The target is a cupin domain-containing protein from Bacillaceae.

Target sequence: MKYPYESAVIKEEVPVFALMTSVKYVAMHWHDRIELLLVLKGQIHVYVGREEYVLKEHDLLLINSNEVHGVESDQENKLLLIQIPITFIKKFYTNIEDESFHCQSFQSMDQQSYNKIRPLLAHLMLAVKRKEENYEIKVHSLLLDVVYQLVTHKPQNELGQ

Starting minibinder sequence: MDKLEDYDSSDDYYLFIFKNGEIIYIDKDEKISEELLEKIEEAFENSNFPEKEYKELKKELKKLV

Here is the predicted structure of the unmutated complex.
């Protein structure tokens, strides 16, 4: 295995890693969590395998489980980083092991269909940050809505074969 | 109806989440006046906050981005 596994401490009752952060450089790595990046300020470069994505403010990118990826930026930035364990998603969508999610807000035809996901990520970050009474239930509700949006949003050409 | 659903004010930032899904992020500095902050709080707490004033509030926030 060429690239390191990135571990994270994720509790079963709060099955998400969610925070607001800044990046300068994150070396190529992988993990068994899907990852959603939402840029709030500035610009970042995300490398997934051999592909490069340039994310600007409001851009959303999903990195599937086990995809090797890295991030860099030469400017001041802020982003939401959300990671959802594949084991959580498997409880509700068993096909995930054989499928990939697609969520790239910077492609023109997809922006309207992903508008629901951006606020869900922000609400997730706030719920995890605030830890108000019963926030574990709210986190689960938000996570289920994210999974629902990802499962129901599929490119039209995949359905029209 | 583009109402404020939640917002957060921390040491480093303001974050606004609108019901239509729009997110506004503002680095915390002296850009948001106390008058504007009071309007934001009123807009969040008052279900009858006028729609015309809501649109103006949102425009003022976007100027600070």
């Amino acid at each position: 295995m060429k690239y390191p596994y990135e571990s994270a401490v994720i509790k079963e009752e709060v099955p998400v890693f969610a925070l607001m952060t800044s990046v300068k450089y994150v070396a190529m790595h992988w993990h068994d969590r899907i990852e959603l990046l939402l840029v709030l300020k500035g610009q970042i470069h995300v490398y997934v395998g051999r592909e490069e994505y340039v994310l600007k403010e409001h851009d959303l990118l999903l990195i599937n489980s086990n995809e090797v990826h890295g991030v860099e930026s030469d400017q001041e930035n802020k982003l939401l980083l959300i990671q959802i364990p594949i084991t959580f998603i498997k409880k509700f969508y068993t096909n995930i092991e054989d499928e990939s999610f697609h969520c790239q807000s910077f492609q023109s035809m997809d922006q309207q269909s992903y508008n629901k996901i951006r606020p869900l990520l922000a609400h997730l970050m706030l719920a995890v940050k605030r830890k108000e009474e019963n926030y574990e239930i709210k986190v689960h509700s938000l996570l289920l809505d994210v999974v629902y949006q990802l499962v129901t949003h599929k490119p039209q050409n995949e359905l029209g074969q | 109806m583009d109402k404020l659903e939640d917002y957060d004010s921390s040491d480093d930032y303001y974050l606004f989440i609108f019901k239509n899904g729009e997110i506004i992020y503002i680095d915390k500095d002296e850009k948001i006046s106390e008058e504007l902050l009071e309007k934001i709080e009123e807009a969040f707490e008052n279900s009858n906050f006028p729609e015309k004033e809501y649109k103006e509030l949102k425009k003022e926030l976007k100027k600070l981005v």

Every structure and outcome here is computed, so each verdict reflects a prediction rather than a laboratory measurement.

What happens when the starting binder, our first template, takes two swaps in its third strand, I to L at position 23 and Y to P at position 25? The pair is predicted to diminish binding sharply. In the template, I23 rests against the target's R118, and Y25 against its M20, L40, K41 and K78. The variant cannot be placed reliably. Proline lacks a backbone NH and may disrupt the strand, though neither swap is tested alone.

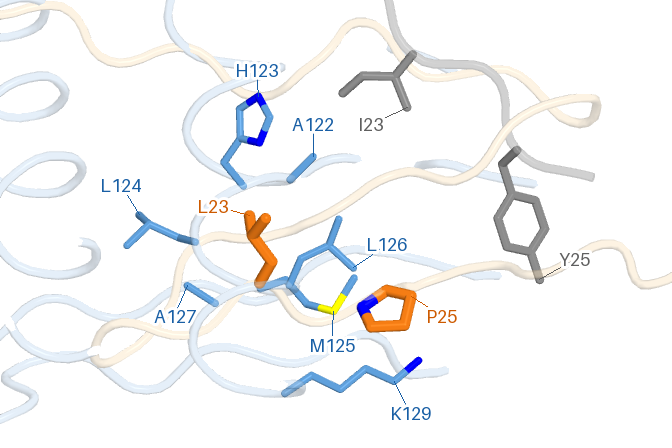
The swaps at 23 and 25, laid onto the earlier pose near target A122, H123 and L126, with old side chains gray, new ones orange and target residues blue. In every panel, a dashed line is a polar contact in that particular model; the discussion ignores those that don't recur across predictions.

How about F to L at position 18 with D to E at position 27? Predicted binding diminishes. Neither residue at 18 touches the target steadily, and E27, like D27, forms a salt bridge with the target's K41 while sitting near its similarly charged E76. The contacts leave the loss unexplained.

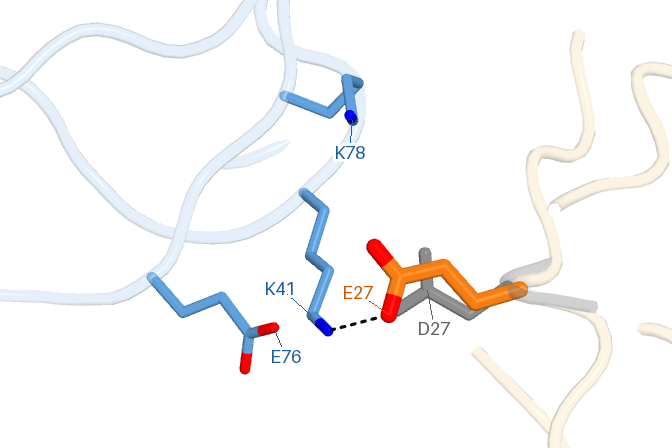
D to E at position 27, with target K41, E76 and K78.

What comes of D to N at position 8, Y to H at position 13 and D to F at position 27? A steep fall in binding is predicted. Neutral N8 trades salt bridges with the target's K129 and R130 for a hydrogen bond to R130. H13 loses the tyrosine's hydrogen bond to K129, and F27 gives up the salt bridge to K41. Removing acids that face basic residues probably contributes.

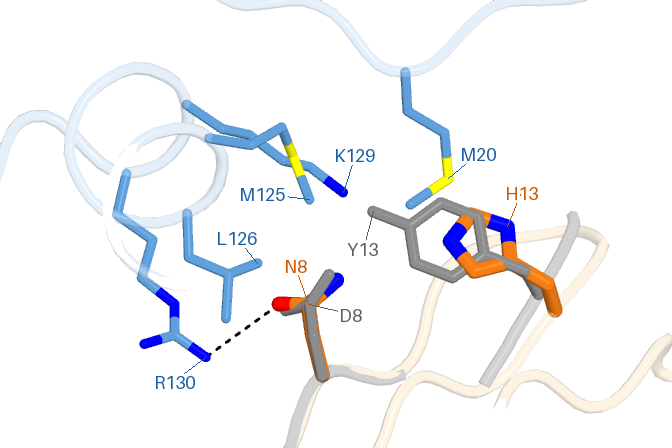
The swaps at 8 and 13, with target M20, K129 and R130.

Suppose the binder takes G to I at position 21 and Y to F at position 25? This step is predicted to diminish binding greatly. F25 keeps the tyrosine's partners, while I21 presses on the target's N115, which glycine only grazed. Binder I23 shifts from the target's R118 to P119. The backbone may need glycine's flexibility at 21, but the lost hydroxyl at 25 could also matter.

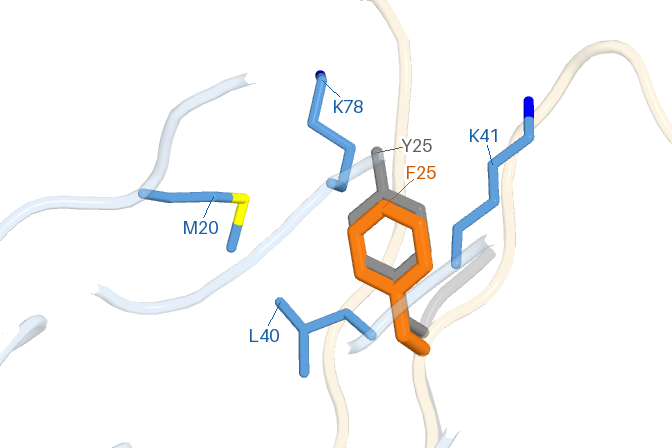
Y to F at position 25, with target M20, L40, K41 and K78.

What about two loop swaps, N to D at position 20 and E to K at position 30? Together they are predicted to boost binding, and both enter the template. Position 20 stays clear of the target. E30 had no steady partner, whereas K30 forms a salt bridge with the target's E76, despite the like charge of nearby K41. Binder I23 also gains the target's P119 and A122, although D8 loses its bridge to R130. The new charge pair is a plausible contributor.

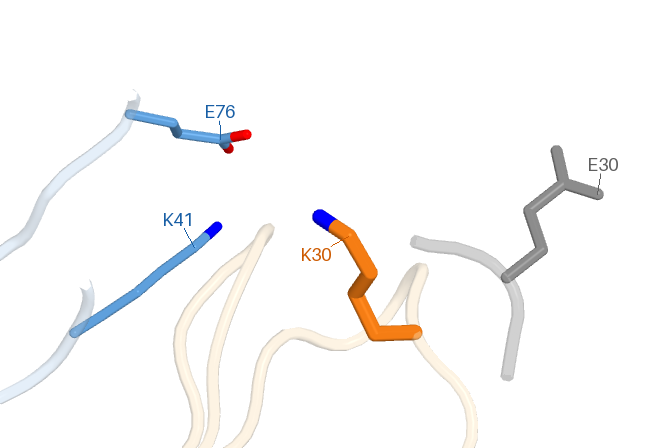
E to K at position 30, with the old binder laid onto the new pose beside target K41 and E76.

Where do Y to F at position 14, I to V at position 23 and Y to A at position 25 lead? Predicted binding gets a boost, and all three are carried forward. Position 14 has no steady contact either way. V23 keeps the target's R118, P119 and A122 and adds L40, while A25 retains only L40. Binder Y13 now reaches the target's K78 but loses its hydrogen bond to K129, L15 meets L126, and D8 regains R130. Smaller side chains may let the sheet settle more snugly.

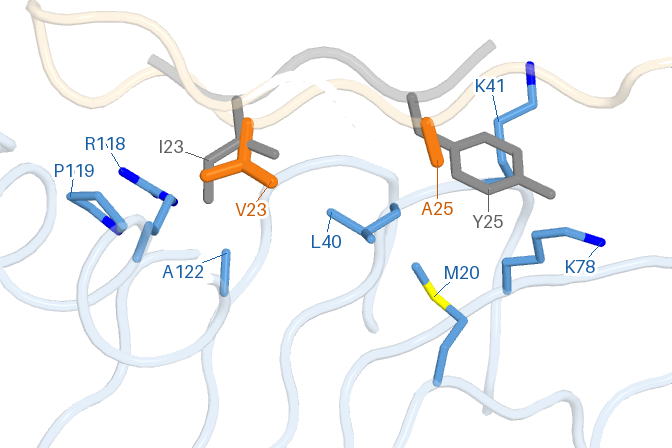
The swaps at 23 and 25, with target M20, L40, R118, P119 and A122.

How does this template respond to E to Y at position 5, A to Y at position 25 and A to G at position 43? The prediction is much diminished binding. Y25 recovers its earlier partners, but Y5 loses the glutamate's hydrogen bond to the target's H123. G43, away from the interface, might loosen the binder's first helix. Any of the three could contribute.

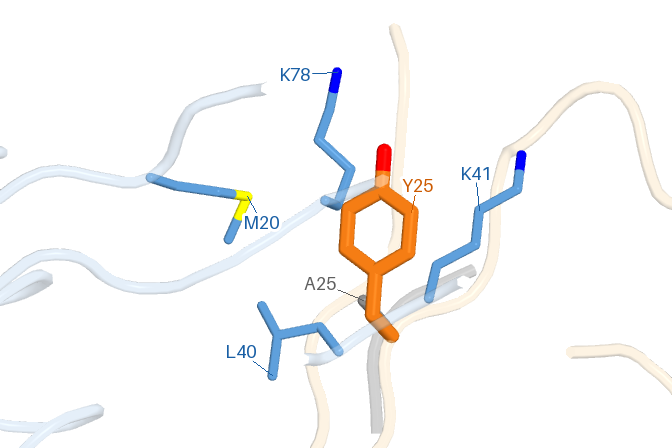
A to Y at position 25, with target M20, L40, K41 and K78.

And A to Y at position 25 with E to K at position 56? Binding is predicted to diminish. The ring again extends beyond the target's L40 to M20, K41 and K78, while binder Y13 loses K78 and V23 loses P119. Position 56, in the second helix, touches nothing steadily on the target, so any effect it has is probably indirect.

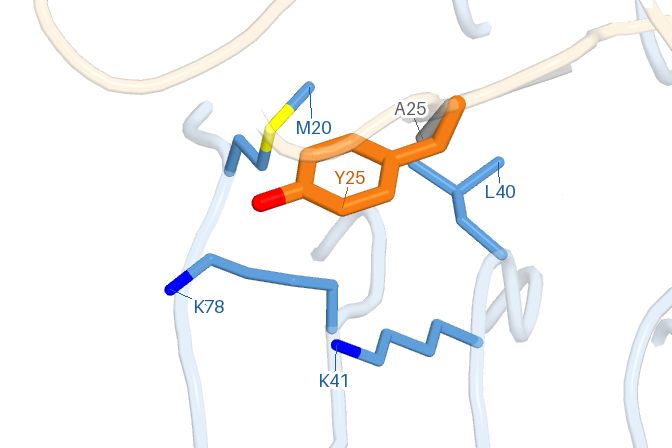
A to Y at position 25, beside target M20, L40, K41 and K78.

What if A to Y at position 25 comes with K to S at position 19 and N to D at position 48? Predicted binding is about unchanged, and the template stays. Both loop positions remain off the interface. Y25 makes its broader contacts and D27 regains a salt bridge to the target's K41, but binder Y13, L15 and V23 each lose a partner. Gains and losses may cancel.

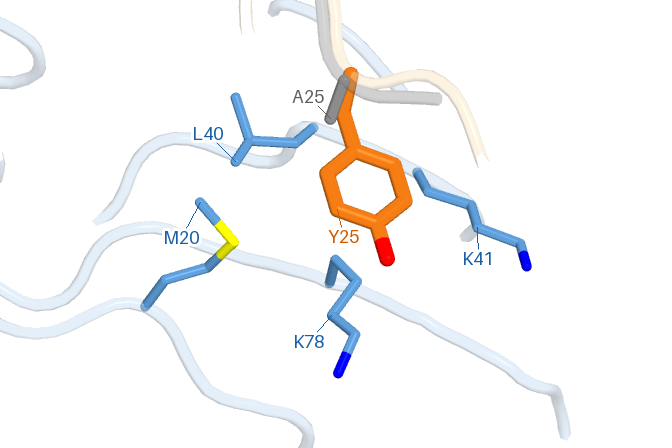
A to Y at position 25, facing target M20, L40, K41 and K78.

Does it matter if the step is only A to Y at position 25 and N to D at position 48? Again, predicted binding holds roughly level, and neither swap is kept. Y25 covers the same patch, and D27 trades the target's K78 for K41. The swap at 19 thus seems to matter little. Tyrosine can evidently be accommodated at 25, which points suspicion at its companions in the earlier losses.

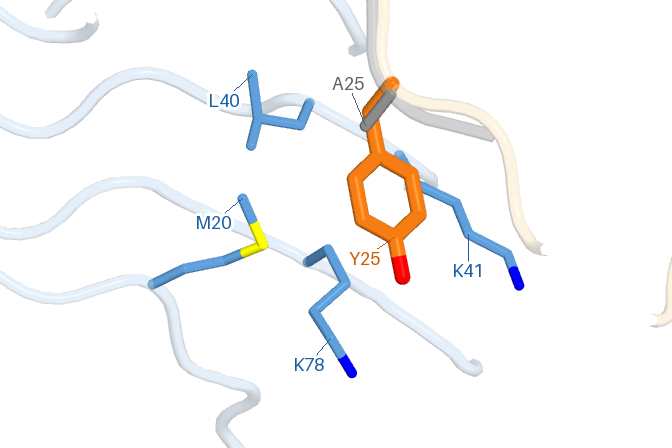
A to Y at position 25, amid target M20, L40, K41 and K78.

What follows from D to E at position 8 and G to I at position 21? A large loss of binding is predicted. E8 preserves the aspartate's contacts with the target's L126, K129 and R130. I21 only brushes the target, much as glycine did, and binder V23 slips off P119. The contacts explain little, but both steps with isoleucine at 21 fare badly, hinting at backbone strain.

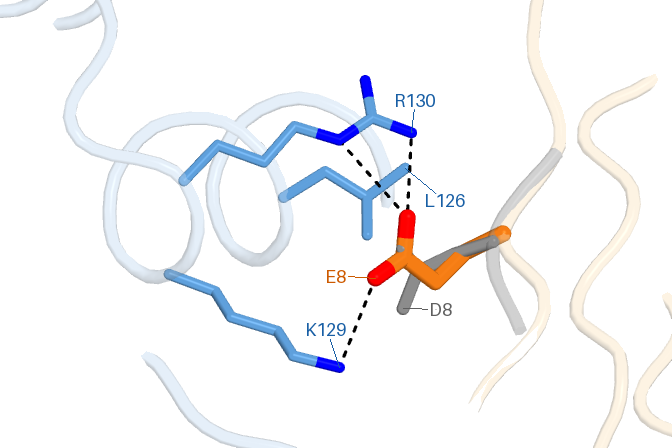
D to E at position 8, with target L126, K129 and R130.

How do E to Y at position 5 and V to T at position 23 fare? They are predicted to diminish binding severely. Y5 lies against the target's P119 and H123 but lacks the hydrogen bond. T23 keeps L40 and loses R118, P119 and A122. Threonine resembles valine in shape, yet its hydroxyl may suit this largely nonpolar patch poorly.

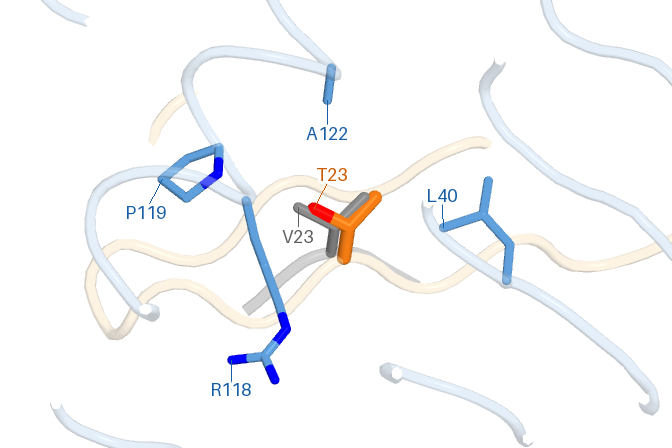
V to T at position 23, with target L40, R118, P119 and A122.

What of D to S at position 6 with Y to L at position 13? Predicted binding drops far below the template's. D6 lay against the target's L126 and paired with R130, whereas short, neutral S6 merely skims H123 and L126. L13 still touches the target's M20 and K78, though binder L15 loses M20. The missing salt bridge is a likely factor, perhaps alongside the missing ring.

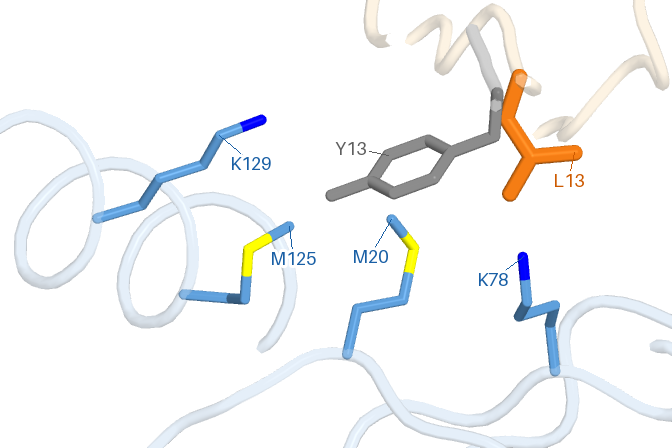
Y to L at position 13, with target M20, K78, M125 and K129.

What would E to K at position 5 and V to M at position 23 do? This combination is predicted to diminish binding heavily. K5 touches the target's H123 without hydrogen bonding to it. M23 keeps L40 and R118 and reaches L38, but leaves P119 and A122. A long, flexible side chain may fit here less well than a compact, branched one.

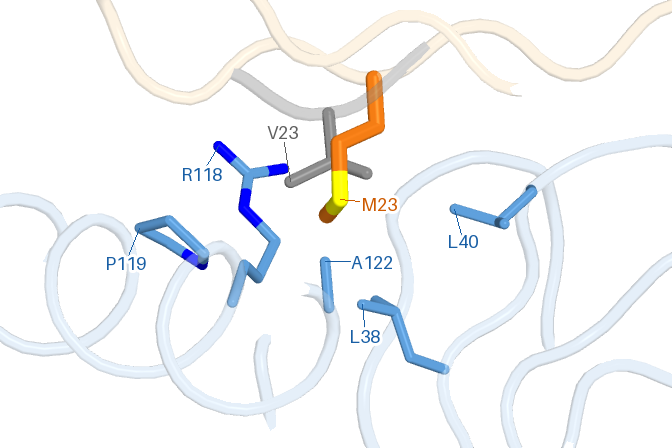
V to M at position 23, with target L38, L40, R118, P119 and A122.

How does the binder take D to N at position 8, A to G at position 25 and K to N at position 30? Binding is expected to diminish steeply. N8 keeps the target's L126 but loses the salt bridges to K129 and R130. G25 hardly reaches L40, and N30 reduces the salt bridge with E76 to a hydrogen bond. Each swap plausibly costs something.

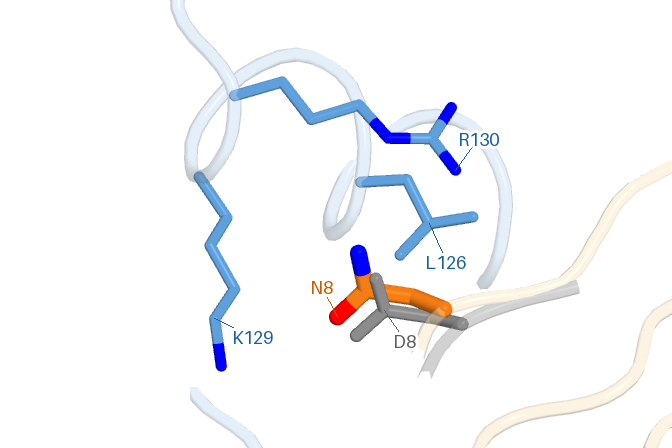
D to N at position 8, with target L126, K129 and R130.

What results from E to K at position 5 and Y to R at position 13? Predicted binding is greatly diminished, and the binder shifts on the target. K5 scarcely meets the target's H123. R13 abandons the tyrosine's packing against M20 and K78 and puts a positive charge near that lysine. Binder D6 and Y7 lose their bonds to R130, and D8 its bridge to K129. Repulsion from this basic surface may be responsible.

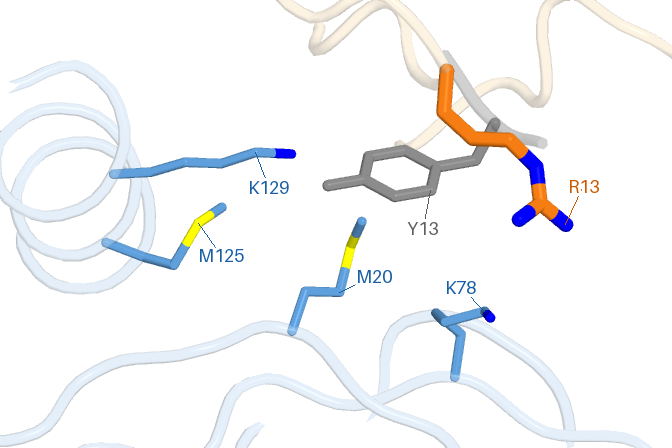
Y to R at position 13, with target M20, K78, M125 and K129.

And Y to E at position 13, V to A at position 23 and A to G at position 25? These are predicted to diminish binding drastically, again with a shifted pose. E13 forms a salt bridge with the target's K78 but no longer covers M20. A23 and G25 make only glancing contact, and binder L15 loses M20 and L126. The new charge pair apparently cannot replace so much nonpolar packing.

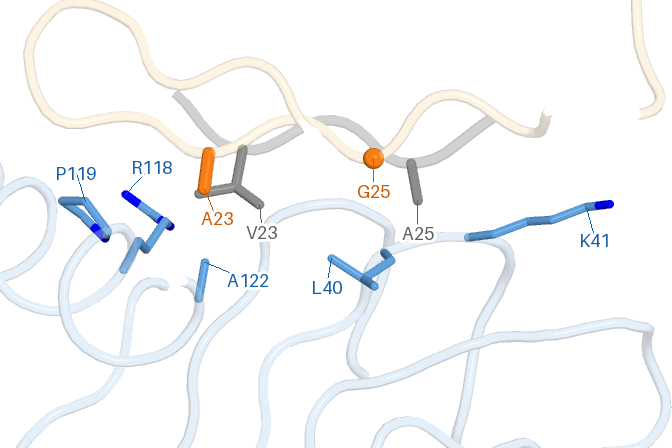
The swaps at 23 and 25, with target L40, K41, R118, P119 and A122.

The best design overall is the template from the sixth step, carrying F14, D20, V23, A25 and K30. It has a confidently modelled interface and is predicted to bind far better than the start.

Final sequence: MDKLEDYDSSDDYFLFIFKDGEVIAIDKDKKISEELLEKIEEAFENSNFPEKEYKELKKELKKLV

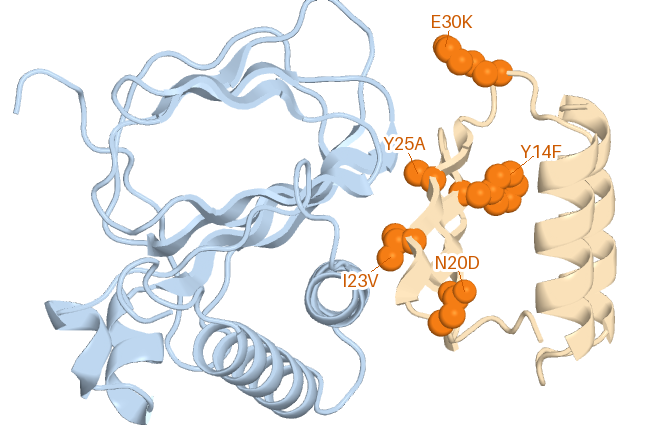
The final complex, with the target pale blue, the binder pale orange and side chains that differ from the start as orange spheres.

So what does this target want? Since swaps came in groups, the lessons for single positions are inferences. The predictions favor an acidic first strand: E5 hydrogen bonding to the target's H123, D6 pairing with R130, and D8 with K129 and R130, supported by hydrogen bonds from the binder's Y7 backbone and S10.

Beside this, they favor nonpolar packing: binder Y13 and L15 over the target's M20, I17 against the helix at P119, A122 and H123, and a compact V23 between that helix and L40. Position 25 accommodates alanine or tyrosine. At the edge, binder D27 and K30 complement the target's K78 and E76.

The predictions argue against neutralizing or reversing the first strand's acids, replacing Y13, putting isoleucine at 21, making position 23 polar, long or tiny, and placing proline or glycine at 25.